# Mutating a minibinder against a DUF2147 domain-containing protein

The target is a bacterial DUF2147 domain-containing protein.

Target sequence: MYKQIFMTLIFSVFFGFISRAQQAAIIGKWKTPDKDIIEFYAEGAVFTARQISAETEKDKGNNNKIIAKELKLTAAKVFEGIVIDPKDNKTYHGRFTVNGADTELNLKVKWGILSFNETWTRVN

Starting binder sequence: PSPEYYYDYNRVIYLAEKAFNNPNISLDVDESELGDDDDDSDEEKDIIALIFYLIGLVKWKKAQ

Here is the predicted structure of the unmutated complex.
């Protein structure tokens, strides 16, 4: 009994450590293909993203809007949750994947058969 | 209800336009999701038809 509980706790701690390293990978600022800057940050047990700047005056109206929420680590460097279109607040299921070098972030949004993909680059 | 109960043709068109205009943006069909779900609403069927139409346009444009 205790040996099984102990082994489970060891694996949980080990996987928790790996998860923390992967969570750090998404945190920070990323530039979209539209040249908006998006910031990801931890908010309790999940991650949230907001737009912090935009290139055009039209898109600056979306500054400070939440564009992703309730993101959770689901695999190595893969975060899934809710993506929000700031234009009308409609929500979608989204997957963010950080590349091996932590320099690119791929957003995949799925609606039934349609997949939309967008690659973002890290900004310092 | 979820956001998917309310299909938005304008958003599908908007995303297709983004994929047309930016090489770092792509639009794909996952045919494994086409299942035999006859429970789809008429609105879902209409958006699916729009998706196939837009995928055809993107592919046509990329071939030019």
């Amino acid at each position: 009994m205790y040996k099984q509980i102990f082994m489970t706790l060891i694996f949980s701690v080990f996987f928790g450590f790996i998860s923390r390293a992967q969570q750090a990978a998404i945190i920070g600022k990323w530039k979209t293909p539209d040249k908006d800057i998006i910031e990801f940050y931890a908010e309790g047990a999940v991650f949230t993203a907001r737009q912090i700047s935009a290139e055009t005056e039209k898109d600056k109206g979306n500054n400070n809007k939440i564009i992703a929420k309730e993101l959770k680590l689901t695999a190595a460097k893969v975060f899934e949750g809710i993506v929000i279109d700031p234009k009308d607040n409609k929500t979608y299921h989204g997957r963010f994947t950080v590349n091996g070098a932590d320099t690119e972030l791929n957003l995949k949004v799925k609606w039934g058969i349609l997949s939309f993909n967008e690659t973002w680059t890290r900004v310092n | 209800p979820s956001p998917e109960y309310y299909y938005d043709y304008n958003r599908v068109i908007y995303l297709a336009e983004k994929a047309f205009n930016n090489p770092n943006i792509s639009l794909d069909v996952d045919e494994s999701e086409l299942g035999d779900d006859d429970d789809d609403s008429d609105e879902e069927k209409d958006i699916i038809a729009l998706i196939f139409y837009l995928i055809g346009l993107v592919k046509w444009k990329k071939a030019q």

All structures and changes in binding described here are computed predictions, not laboratory measurements.

1. Binder Leu15, in the first helix, touches target Trp111 and Phe116, while Asp28, in the binder's strand, pairs backbones with target Ser115. Do Leu15→Tyr and Asp28→Leu together weaken or strengthen predicted binding? They weaken it greatly. The mutant has no reliable placement on the target. Tyrosine may crowd the aromatic patch, but neither mutation can be blamed individually.

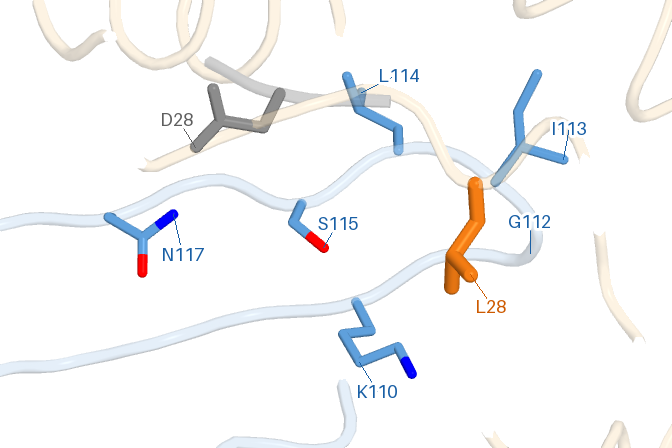
Asp28→Leu overlaid on the earlier pose near target Leu114, Ser115 and Asn117, with the old side chain gray, the new one orange and target residues blue. Here and below, any dashes link polar atoms that lie close in one sampled model; the text follows the consensus of the predictions, so the two can differ.

2. Binder Asp8, in the first helix, makes no lasting target contact, and strand residue Val29 touches target Ile113. Do Asp8→Ser and Val29→Met damage binding? They do; predicted binding suffers severely. No convincing complex forms. Methionine may fit poorly beside target Ile113, though the two effects cannot be separated.

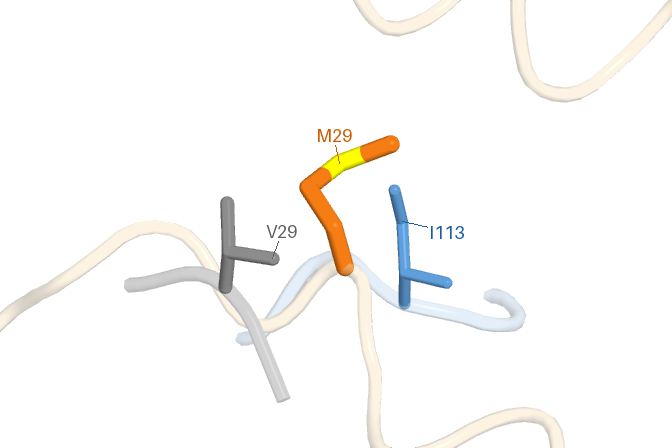
Val29→Met overlaid on the earlier pose, beside target Ile113.

3. Binder Leu27, in the strand, rests against target Leu114 and Phe116. Is Leu27→Pro likely to harm binding? Yes, it is predicted to be very harmful. The bound position becomes uncertain. Proline lacks both leucine's reach and a backbone NH, so it probably spoils the packing and distorts the strand.

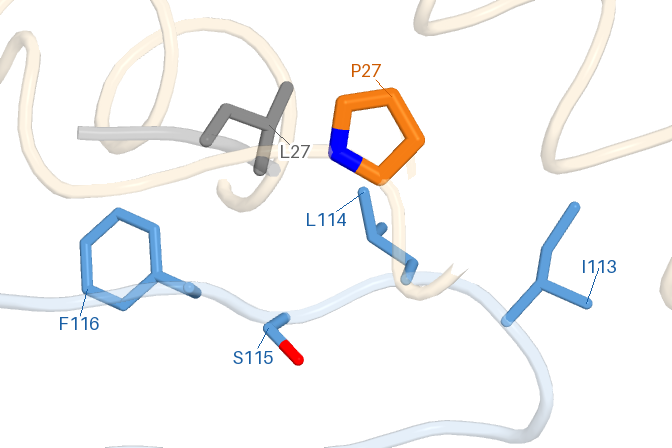
Leu27→Pro overlaid on the earlier pose, near target Leu114 and Phe116.

4. Binder Arg11, in the first helix, forms salt bridges with target Asp85 and Asp88, hydrogen-bonds to target Tyr92 and touches target Trp111. Is Arg11→Lys good or bad for predicted binding? Good, and this mutant becomes the best design so far. Lysine keeps all those interactions, while the binder loses Lys18's salt bridge to target Glu118 and Val29's contact with target Ile113. The contacts do not explain the gain.

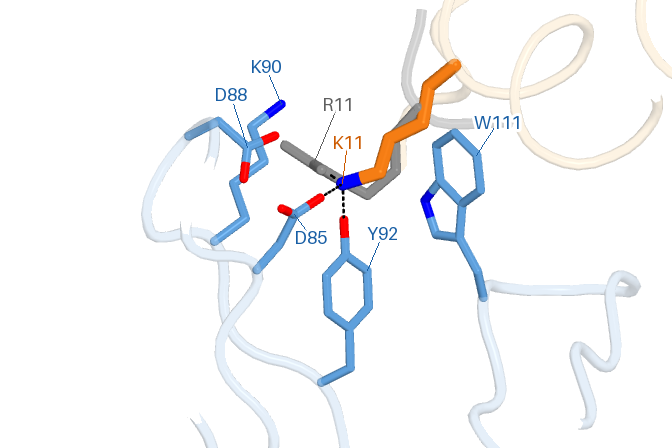
Arg11→Lys among target Asp85, Asp88, Tyr92 and Trp111.

5. Binder Tyr7, in the first helix, now touches target Trp111 and hydrogen-bonds to the backbone of target Ile113. Is Tyr7→Asn positive, negative or null for predicted affinity? Negative, most likely. Asparagine holds no steady contact, probably because it is too short, and contacts gained elsewhere do not compensate.

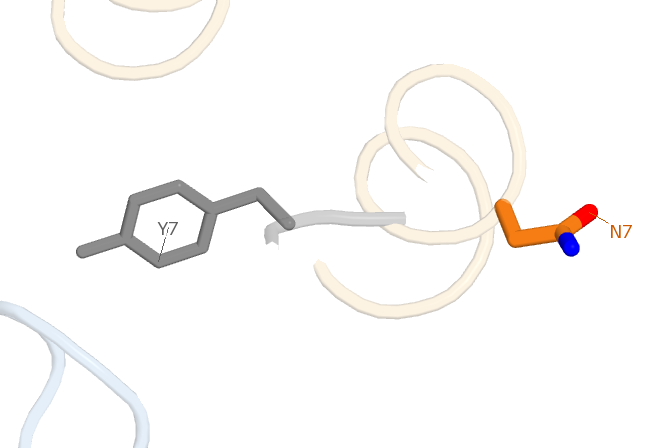
Tyr7→Asn, with the old binder overlaid on the new pose and no target residue near enough to draw.

6. Binder Asp8 only grazes target Trp111. Does Asp8→Lys weaken or strengthen predicted binding? It strengthens it, and Lys8 is carried forward. Lysine lies against the tryptophan, whose electron-rich ring plausibly prefers a long cationic side chain to a carboxylate. Elsewhere, binder Tyr7 trades its earlier contacts for target Lys90, binder Leu15 leaves target Trp111, and binder Asn22 hydrogen-bonds to the backbone of target Pro33.

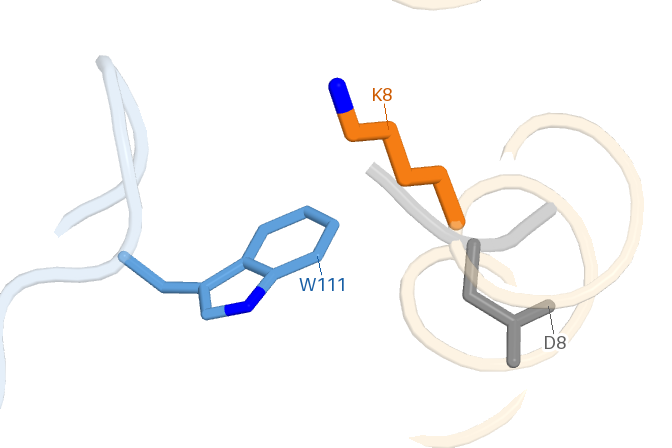
Asp8→Lys beside target Trp111.

7. Binder loop residue Asn24 touches target Pro33 and pairs backbones with target Thr119; Val58, in the binder's second helix, has no steady target contact. Do Asn24→Leu and Val58→Ile damage binding? They don't; predicted binding improves, and both are kept. Leu24 retains the old contacts and adds packing against target Thr119, while Ile58 stays off the interface. Binder Ile51 takes over from Ile55 against target Leu114, and binder Lys11 loses its salt bridge to target Asp85. This mutant alone cannot assign the credit.

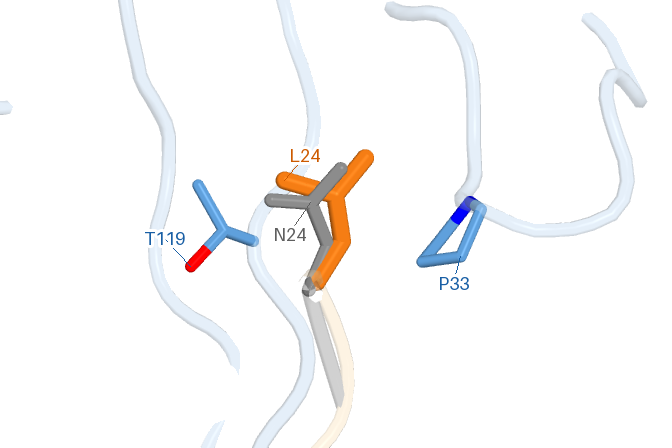
Asn24→Leu beside target Pro33 and Thr119.

8. Binder Leu24 contacts target Pro33 and Thr119. Is the reversal Leu24→Asn likely to harm binding? No, it is predicted to be about neutral, and the best design so far keeps leucine. Asparagine loses the packing but holds the backbone hydrogen bond, and binder Lys11 regains target Asp85. The preceding gain may therefore owe something to Ile58, though no direct contact explains how.

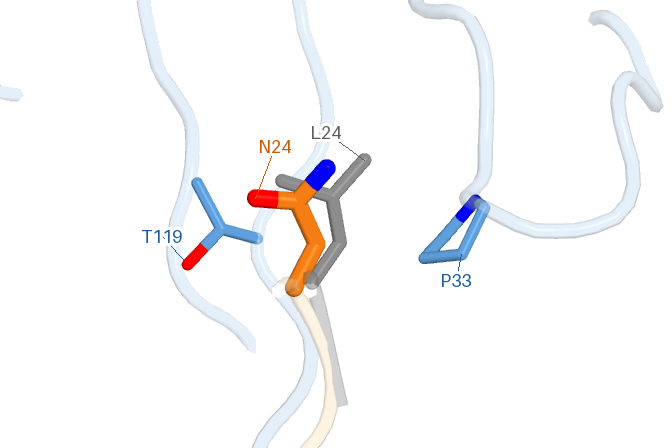
Leu24→Asn beside target Pro33 and Thr119.

9. At that same binder position against target Pro33 and Thr119, is Leu24→Met good or bad for predicted binding? Neither, so leucine stays. Methionine reproduces both the packing and the backbone bond. With three side chains performing similarly, the backbone probably matters most here.

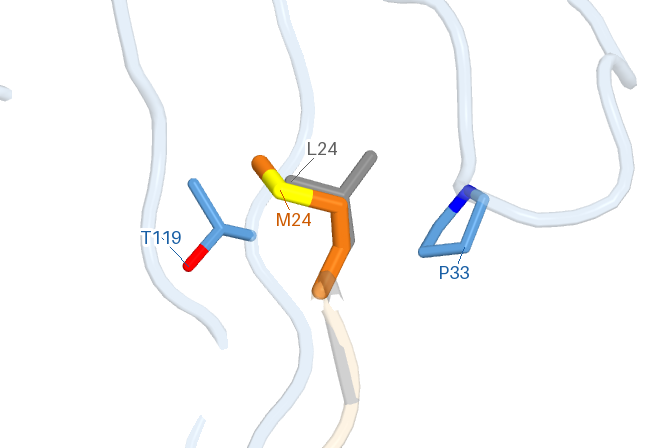
Leu24→Met beside target Pro33 and Thr119.

10. Binder Ile25, in the strand, nestles against target Pro33, Phe116 and Glu118. Is Ile25→Leu positive, negative or null for predicted affinity? Strongly negative, most likely. Leucine touches the same residues, but binder Asn22 loses its bond to target Pro33 and binder Leu24 its packing against target Thr119. Isoleucine's β-branched shape suits strands and may help position the neighboring loop.

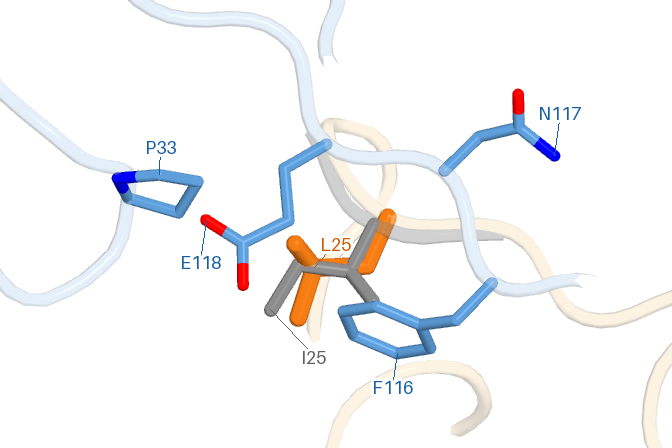
Ile25→Leu among target Pro33, Phe116 and Glu118.

11. Binder Tyr7 now lies against target Lys90 and hydrogen-bonds to it. Does Tyr7→His weaken or strengthen predicted binding? It weakens it. Histidine only brushes that lysine. Like asparagine, it probably lacks the reach of tyrosine's ring and hydroxyl.

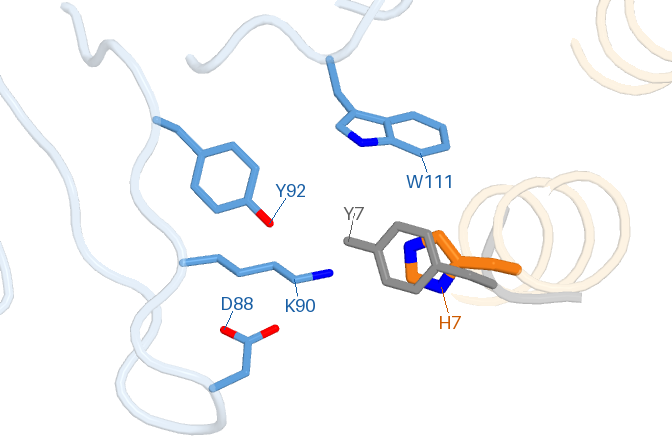
Tyr7→His near target Asp88, Lys90, Tyr92 and Trp111.

12. Binder Ile55, in the second helix, has only marginal contact with target Leu114. Does Ile55→Phe damage binding? It does; predicted binding suffers. Phenylalanine finds no stable target contact despite its size, perhaps because the rigid ring fits this space poorly.

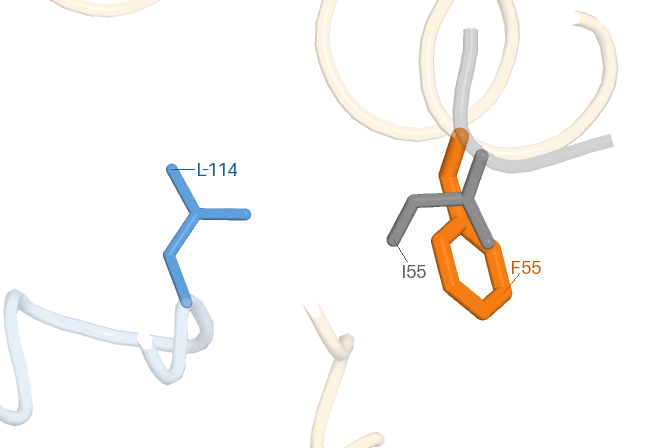
Ile55→Phe near target Leu114.

13. Binder loop residue Glu33 leans on target Ile113. Is Glu33→Leu likely to harm binding? No, the prediction is roughly neutral, and glutamate stays. Leucine makes the same contact, and binder Lys11 recovers its salt bridge to target Asp85. The charge at position 33 appears dispensable.

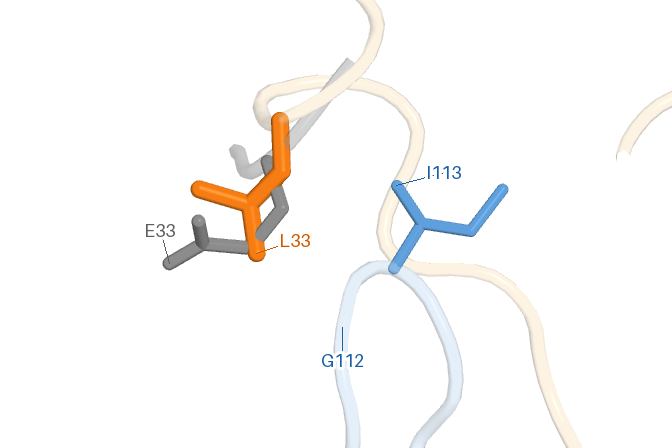
Glu33→Leu beside target Gly112 and Ile113.

14. Binder Leu27 still covers target Leu114 and Phe116. Is Leu27→Lys good or bad for predicted binding? Very bad. No dependable bound arrangement emerges, probably because burying a charge against this hydrophobic pair is costly.

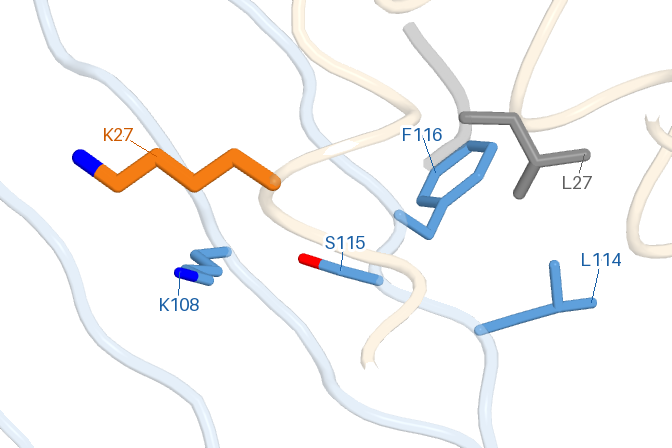
Leu27→Lys overlaid on the earlier pose, near target Lys108, Leu114 and Phe116.

15. Binder Lys11 hydrogen-bonds to target Tyr92 and touches target Trp111; binder loop residue Asp30 forms a salt bridge with target Lys110 and pairs backbones with target Ile113. Are Lys11→Val and Asp30→Ser together positive, negative or null for predicted affinity? Negative, most likely. The tryptophan contact and backbone pairing survive, but the bond to tyrosine and the salt bridge disappear. Either loss, or both, could be responsible.

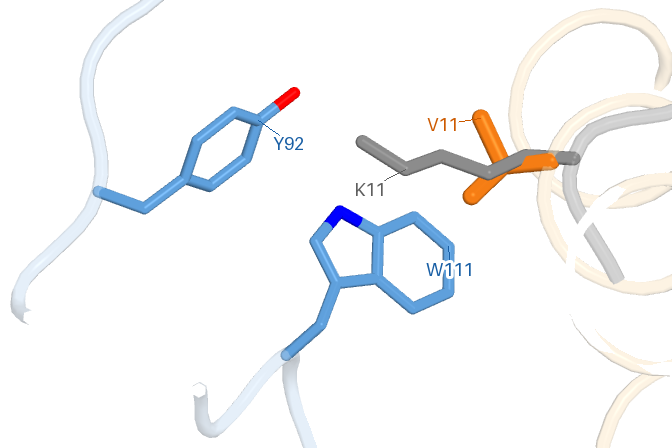
Lys11→Val beside target Tyr92 and Trp111.

16. With binder Lys11 engaging target Tyr92 and Trp111, does Lys11→Trp weaken or strengthen predicted binding? It weakens it sharply. The new ring touches target Trp111, but the hydrogen bond is lost, as is binder Val12's contact with that tryptophan. The site seems to prefer a slender, flexible hydrogen-bond donor.

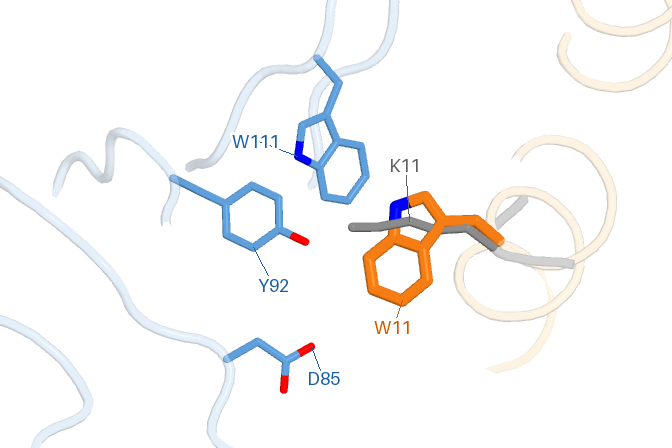
Lys11→Trp near target Asp85, Tyr92 and Trp111.

17. Binder Leu24 meets target Pro33 and Thr119, and binder Leu27 meets target Leu114 and Phe116. Do Leu24→Ile and Leu27→Arg damage binding? They do; predicted binding suffers severely. The binder cannot be placed with confidence. Arginine is the likelier cause, since lysine also fares badly at position 27 and position 24 tolerates other changes, but this mutant does not isolate it.

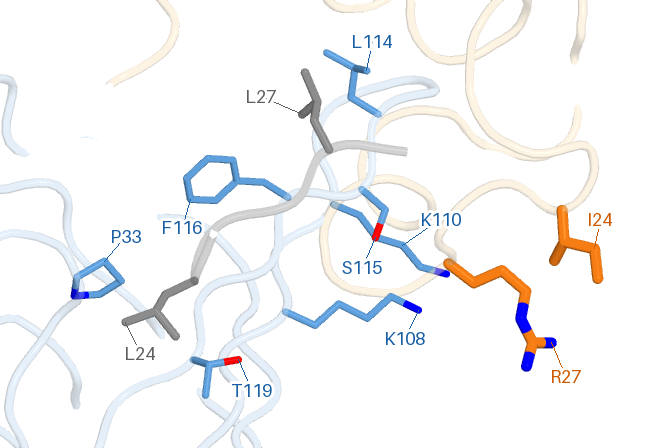
Leu24→Ile and Leu27→Arg overlaid on the earlier pose, near target Pro33, Leu114, Phe116 and Thr119.

The best design overall is mutant 7, carrying Asp8→Lys, Arg11→Lys, Asn24→Leu and Val58→Ile. Its interface is modelled with confidence, and its predicted binding is far better than the starting binder's.

Final binder sequence: PSPEYYYKYNKVIYLAEKAFNNPLISLDVDESELGDDDDDSDEEKDIIALIFYLIGLIKWKKAQ

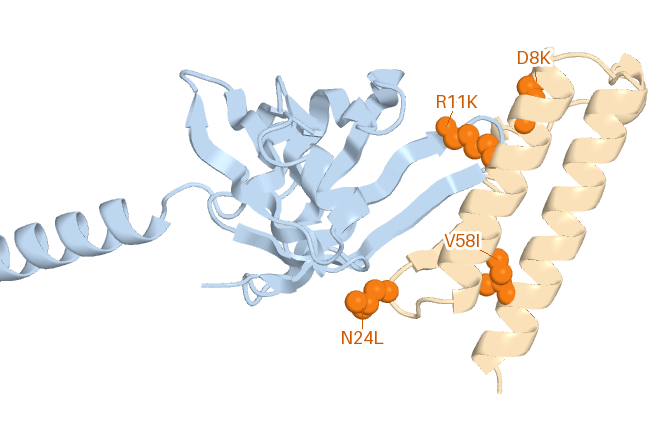
The final complex, with the target pale blue, the binder pale orange and side chains that differ from the start as orange spheres.

The predictions favor a binder that pairs its backbone, at positions 24, 26, 28 and 30, with the target's stretch from Ile113 to Thr119. Within that segment they favor β-branched Ile25 against target Pro33 and Phe116, and hydrophobic Leu27 against target Leu114 and Phe116. Binder Asp30 adds a salt bridge to target Lys110, though its separate value is untested. On the binder's first helix, they favor tyrosine at 7 to reach target Lys90, lysine at 8 against target Trp111, and lysine at 11 to engage target Tyr92 and Trp111.

Binder positions 24 and 33 accept both the polar and the nonpolar residues tried. The predictions argue against proline or a positive charge at 27, leucine at 25, shorter side chains at 7, and bulky aromatic rings at 11 or 55.